# A minibinder interface on the acetylase RimI

The binder covers a surface of ribosomal protein S18 acetylase RimI where several loops surround a partly hydrophobic stretch of β-sheet, with charged side chains around the rim. The binder has 66 residues, arranged as three helices and a short tail. All structures and outcomes here are computed, and none comes from a binding experiment.

Target sequence: MREHRPTGDTRRQRPVRQPQPDPGGTRPAPCTHGRGAGVTIGVRRVRAGEGARVCELRLRAVSDPVASIAFLTTREQELEREPAFWDERAAGGASGGSTAMFVAEDGDTWVGSVTVLVRRAGEIDHTGRRLPHGRADVVGVYVAPEARGSGAIDALLDAAARWTAEQGFETLSLDVHVDNHRAQAVYRRAGFVATGETFTGPIGAELAMGRSLRRL

Starting binder: SEAEEFRRFARELLALEEEDEEAAFESFKPFLRRYRRAQGKPEPTEEEQRQAFRNFIERYSYEGLN

Folding the sequences together gives this model.
Amino acid sequence: MREHRPTGDTRRQRPVRQPQPDPGGTRPAPCTHGRGAGVTIGVRRVRAGEGARVCELRLRAVSDPVASIAFLTTREQELEREPAFWDERAAGGASGGSTAMFVAEDGDTWVGSVTVLVRRAGEIDHTGRRLPHGRADVVGVYVAPEARGSGAIDALLDAAARWTAEQGFETLSLDVHVDNHRAQAVYRRAGFVATGETFTGPIGAELAMGRSLRRL
Amino acid sequence: SEAEEFRRFARELLALEEEDEEAAFESFKPFLRRYRRAQGKPEPTEEEQRQAFRNFIERYSYEGLN
């Protein structure tokens, strides 16, 4: 393969090259700039048939000693699920307008994901509220420790935002613990702002944040 | 605390749903009625409770803000 050197800001001091994608359908060809020494993170929507990889990433997330306290399921519970559960989760996140799962890739390794859940106007949400308008919520945010600081979370949230705008929404929403100031700072950098709403959920006292999807 | 009780309920609900969806739904119904009443909202219908239950399970089976 021909040597190709990506250049730009400070990346020139640490040459990183992204090989040309294989067009055979196993590697899509997004243009995503890498960040950090020798690391290039690509983000894409999950595909049907990737249930085993969805399962593997979920097991990493719930087993992470820092992240696992935020989850409501355990590694043991997730291991009890049949392969069909994961196949259905991958398929549901791979197409259509009700659920989208995005994954961050470092080479062949998945290092993070986010999911967008869509509820339509008139539906009853998880708190028993009938929604006067449709809404789209980010859930299932995970970035593996080795990919933190790589830009992976920003790329994941941008992909979620773009998809959500394509679904016709003007806002992408999330809930975050009021004391999780690090996550709040990450979400502010990604264009989310506190809405002023707070509530108590299963992870504790949370606040709502929203990101405008109107392009400038 | 109230938050700790909510967390325990949610964890137990997710575990029970994995074994017996209808038993989990029966456990969820009185919780949702209390939650809505505390907010001064009308009693939910059984249809509304089932929709809320399915959406609760789905949302919190994903939950994991890093």

Each variant is made from, and compared with, the working design, meaning the best one so far. Changes always refer to binder residues.

## The charged rim and the target's H126 loop

Together, E18Q, S27R and R59L are predicted to boost binding. On helix 1, E18 lies near target E80, whereas Q18 hydrogen-bonds to the backbone of target Q77, so relief of charge repulsion may contribute. On helix 3, L59 stays against target H126 but gives up arginine's hydrogen bond to it and salt bridge to target D175. Position 27 makes no steady contact. All three changes enter the working design.

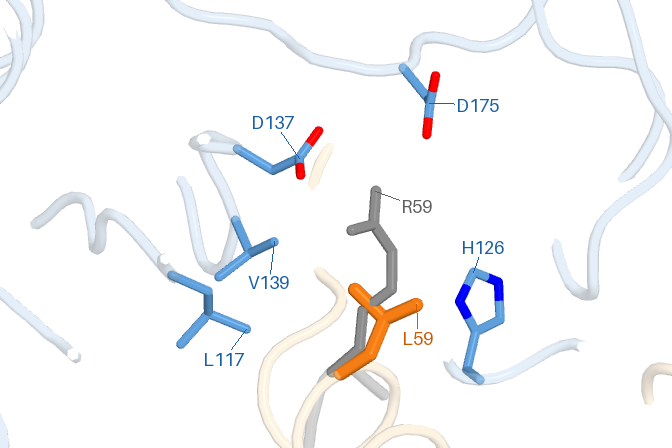
R59L, with the old side chain gray, the new one orange, and target residues including H126, V139 and D175 blue. Here and below, any dashes link polar atoms that lie close in one sampled model; a bond that most other predictions lack is treated as absent in the text.

The combination A15M, N55F and E63R is predicted to diminish binding. M15 meets target Q77, and R63 in the tail turns a like-charge pairing with target E206 into a salt bridge. However, F55 on helix 3 loses asparagine's hydrogen bonds to target R119 and I124, and binder N66 loses its bond to target N180. The new contacts apparently do not compensate.

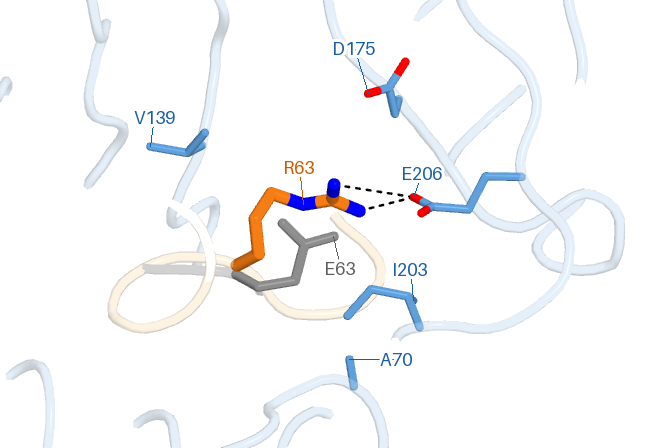
E63R beside target V139, I203 and E206.

A variant with R11L, Q51V and F56Q is predicted to be harmful. Each position keeps its target neighbor, respectively L72, I124 and H126. Valine cannot make glutamine's hydrogen bond to the target I124 backbone, though, and Q56 removes an aromatic face from target H126. Either loss could matter.

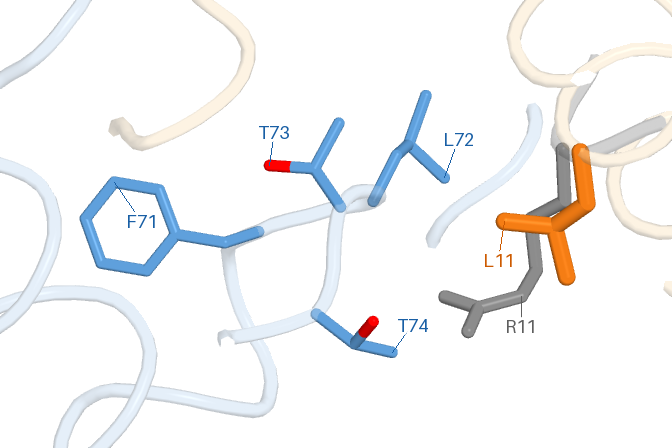
R11L near target F71, L72 and T73.

Binding is predicted to diminish with A15H, Q18T and N55W. H15 only grazes the target, and T18 loses the bond to target Q77. W55 hydrogen-bonds to target E123 and I124, but the binder shifts and its E58 loses a salt bridge to target R119. Large rings may be hard to accommodate at position 55.

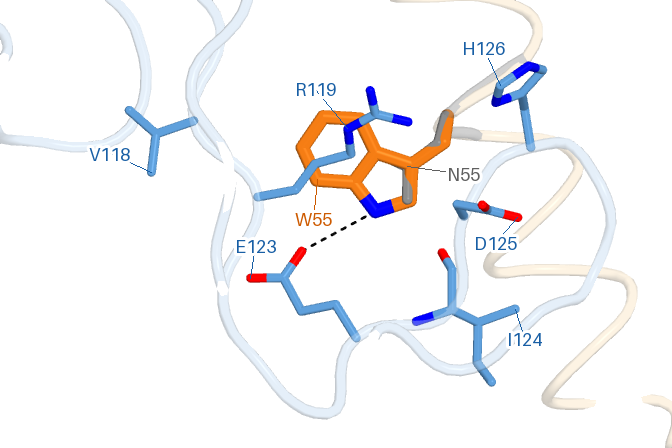
N55W among target R119, E123, I124 and H126.

## The target backbone around I69 and F71

R7L, A52G and G64E are predicted to diminish binding sharply. In the working design, R7 hydrogen-bonds to the backbone of target I69 and P202, while A52 and G64 lightly brush the target. The variant cannot be placed reliably, so there are no new contacts to explain the result.

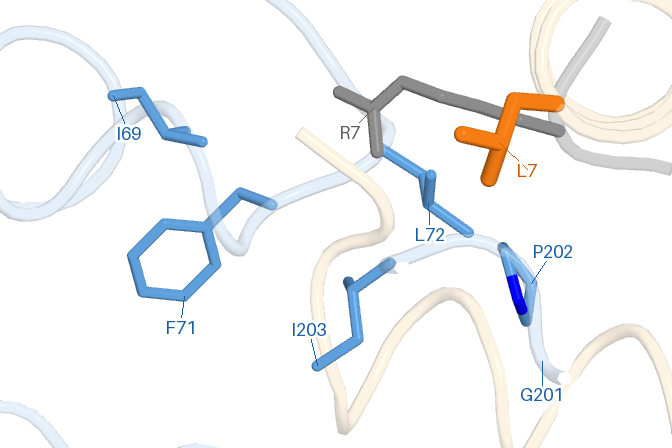
R7L near target I69, L72 and P202, with the variant laid onto the earlier design's pose.

The set R11Q, N55A and G64T is predicted to be harmless, leaving binding about level. Q11 still touches target L72. A55 gives up asparagine's hydrogen bonds and rests against target D125 and H126, while T64 reaches target F71 and hydrogen-bonds to target R58. Gains may offset losses, or the bonds at position 55 may be worth little. The working design stays.

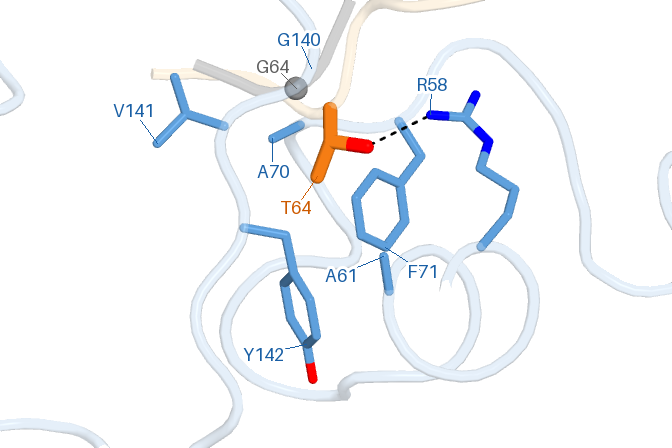
G64T with target R58, A70 and F71.

## Target residues I124 to R130 and the P202 loop

Combining R7L, Q51H and A52H is predicted to be very harmful. L7 loses arginine's bonds to the target backbone, and H51 scarcely reaches target I124. H52 presses against target I124, H126 and G128, where alanine made only light contact. The binder shifts and its L32 leaves that loop, suggesting too little room for histidine at position 52.

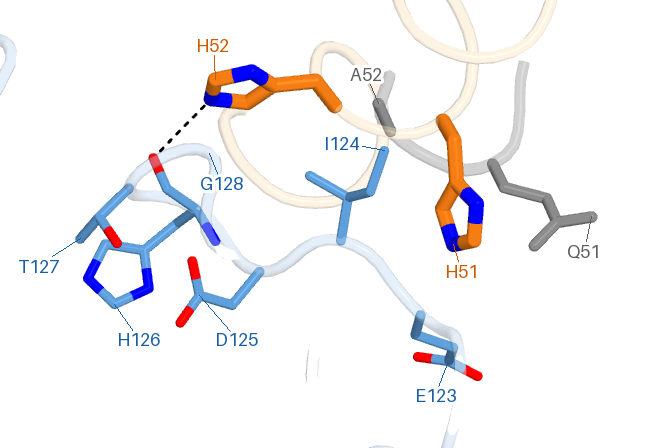
A52H and Q51H against target I124, H126 and G128.

With A3R, P44N, N55A and G64P, the prediction is a boost in binding. N44, in the loop before helix 3, gains a hydrogen bond to the target G128 backbone. P64 settles against target A70 and F71 and may stiffen the tail where glycine left it flexible. A55 again lies against target D125 and H126, and R3 only skims the surface. No single change can be credited, and all four join the working design.

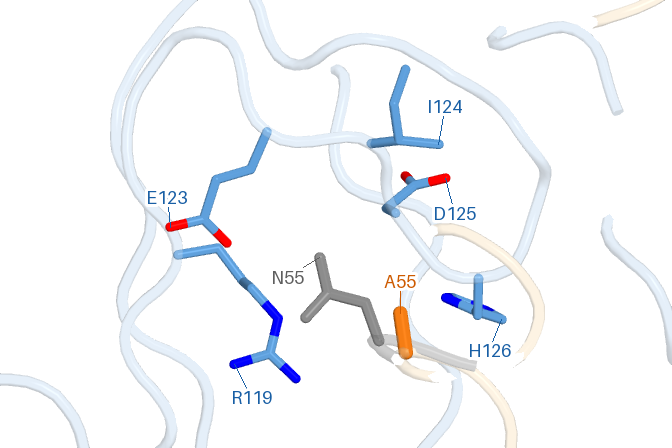
N55A beside target R119, D125 and H126.

F6W, L32N, R36N and E48D are predicted to diminish binding greatly. On helix 2, N32 loses leucine's close fit with target T127, and N36 loses arginine's bonds to the backbone of target T127 and G128. W6 trades target I203 for G201, while D48 keeps the salt bridge to target R130. A loosened helix 2 is a plausible cause.

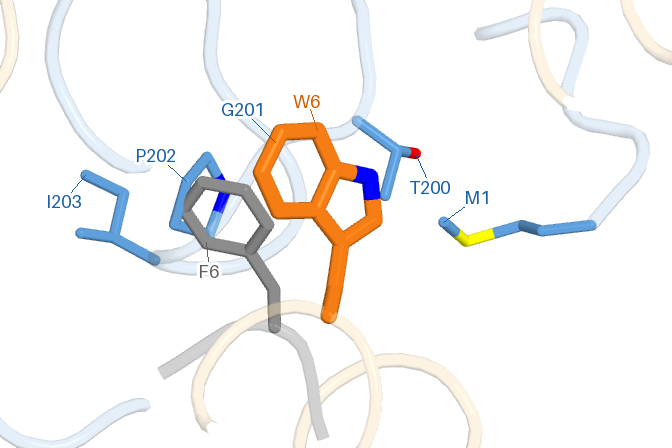
F6W at target G201, P202 and I203.

The changes Y35F, R54E, L59Y and E63G are predicted to be harmless but bring no gain, and they are not kept. F35 retains tyrosine's ring contacts but loses its bond to the target T200 backbone, which binder Q39 now engages. Y59 reaches target V139 as G63 leaves it, and position 54 has no steady contact. These exchanges may roughly cancel.

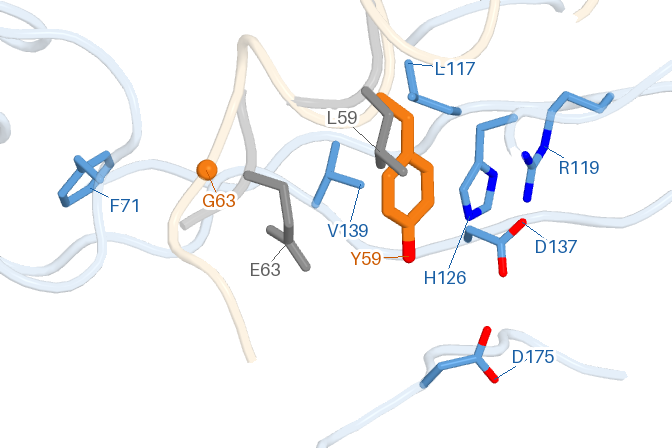
E63G and L59Y with target F71, H126 and V139.

A variant carrying R3Y, A52I, F56N and L65I is predicted to be strongly harmful. Y3 meets target H177 and N56 bonds to the target H126 backbone, but I65 loses contact with target A70 and L72. I52 adds bulk against target I124, H126 and G128. As with histidine there, the binder shifts and helix 2 loses contacts, which again suggests crowding.

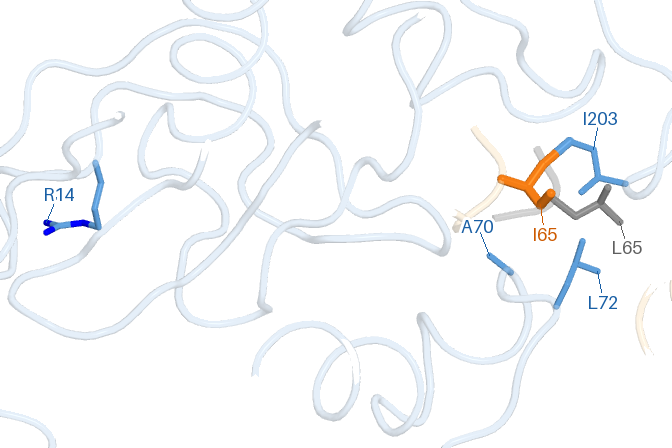
L65I near target A70, L72 and I203.

## Where helices 1 and 2 meet the target

R11Y, F28V and E48D together are predicted to diminish binding. R11 hydrogen-bonds to the backbone of target I69 and F71, whereas Y11 only rests against target T74. V28 loses a faint contact with target H126, and D48 keeps its salt bridge. Binder L32, Y35 and R36 also lose contacts while Q39 gains some, so the cost may be spread over both helices.

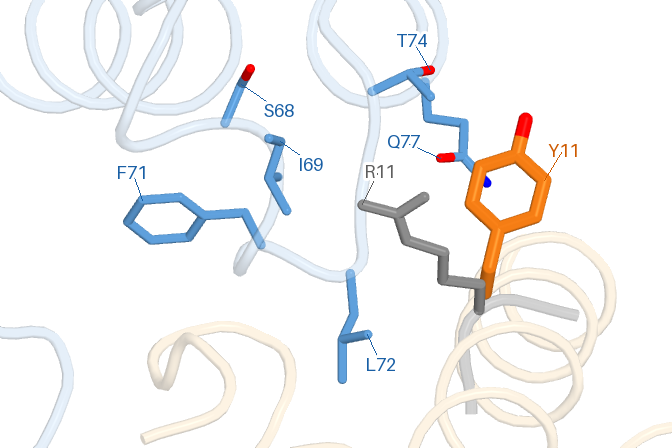
R11Y beside target I69, F71, L72 and T74.

Introducing F6I, R36Y and Y60W is predicted to be harmful. I6 no longer reaches target I203, and Y36 lacks arginine's bonds to target T127 and G128. W60 leaves target H126 for P202 and I203, and the binder shifts. The larger ring's new contacts seem not to make up for these losses.

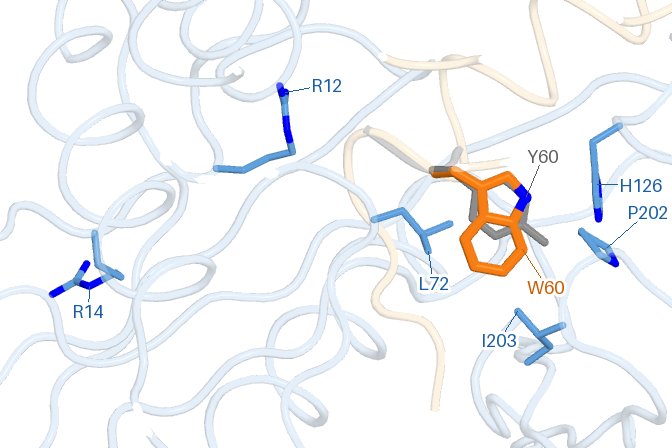
Y60W among target L72, H126, P202 and I203.

Binding is predicted to diminish steeply with F6H, Q18N, Q39D and F56W. H6 slides off target P202, which W56 now touches, and the shorter N18 and D39 have no steady partners. In the shifted complex, binder Y35 and R36 lose their bonds to the target backbone. Both lost reach and added bulk may contribute.

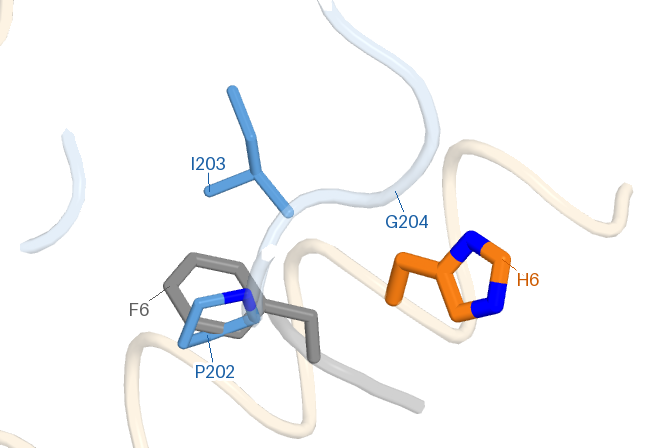
F6H at target P202, I203 and G204.

## The target's sheet and the binder's tail

The group F31R, E48Y, L59F and Y62F is predicted to be very harmful. Y48 exchanges the salt bridge to target R130 for a bond to target G128, although binder E43 now pairs with that arginine. F59 gains target V139, but F62 loses target L117 and a backbone bond to target R58. R31, like F31, hardly meets the target, so any cost there may lie in the binder's own fold.

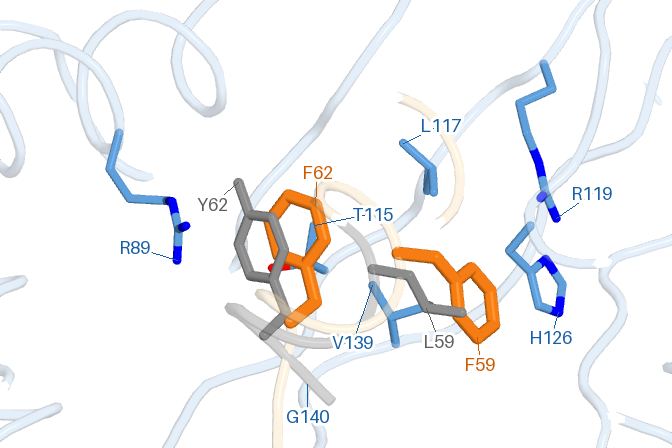
Y62F and L59F with target R89, L117, H126 and V139.

L59H, S61R, E63T and N66R are predicted to diminish binding. H59 stays against target H126. R61 loses serine's hydrogen bonds to target R58 and R89 and brings positive charge near target R81 and R89, which probably repel it. T63 loses its hold on target V139 and G140, and R66 lets go of target V176, H177 and N180.

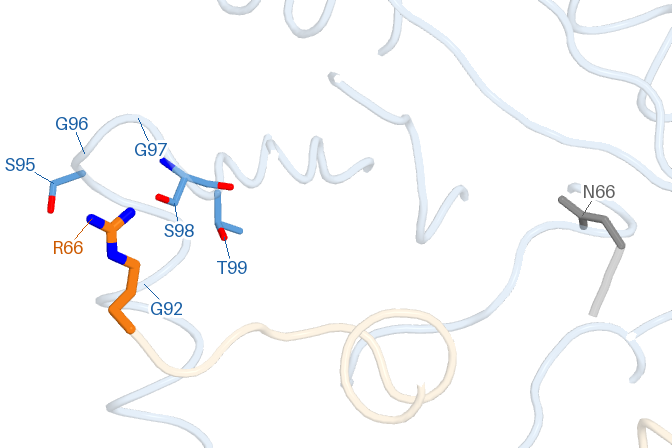
N66R with target G92, S95 and T99, the old binder laid onto the new pose.

Taken together, R7E, Q39H and E63N are predicted to be harmless, with binding about unchanged. E7 loses the bond to target I69 but touches target L72, and H39 leaves target T200. N63 bonds to target R58 and G140, perhaps compensating. Arginine at position 7 thus appears dispensable in this setting. These changes are not carried forward.

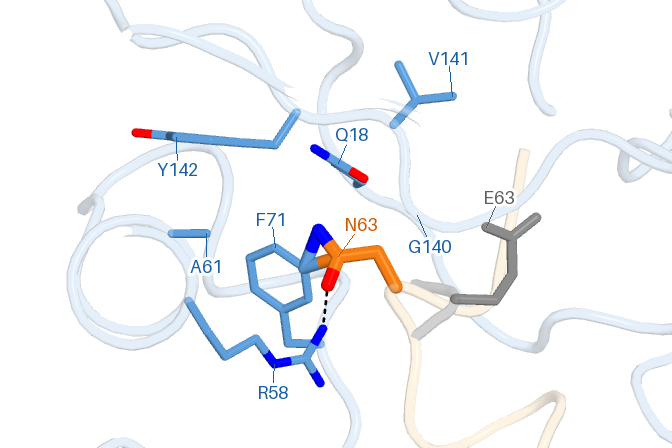
E63N beside target R58, F71 and G140.

## The whole interface

The best design overall carries A3R, E18Q, S27R, P44N, N55A, R59L and G64P. It is predicted to bind better than the start, and its interface is modelled with confidence.

Final binder: SEREEFRRFARELLALEQEDEEAAFERFKPFLRRYRRAQGKPENTEEEQRQAFRAFIELYSYEPLN

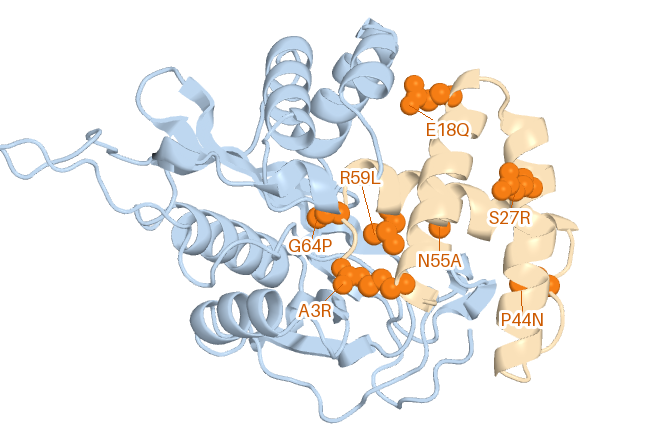
The final complex, with the target pale blue, the binder pale orange and side chains that differ from the start as orange spheres.

Because every variant combines changes, preferences at single positions are inferences. The predictions favor hydrogen bonds to the target's exposed backbone, made by long polar side chains at binder R11, Q18 and R36 and by N44. They also favor hydrophobic cover: binder F6 and an aromatic at 35 on the target's P202 loop, binder L32, F56 and Y60 on its H126 loop, and binder Y62 on its sheet. Glutamate at 48 suits target R130, serine at 61 suits the nearby arginines, and binder P64, L65 and N66 hold the tail in place.

Alanine is favored at binder positions 52 and 55, close against the target's H126 loop, while positions 59 and 63 accept several kinds of side chain. The predictions argue against bulk at 52 or 55, replacing F6 or F56, giving up R36 or E48, and placing like charges at the rim, whether an acid at 18 or an arginine at 61.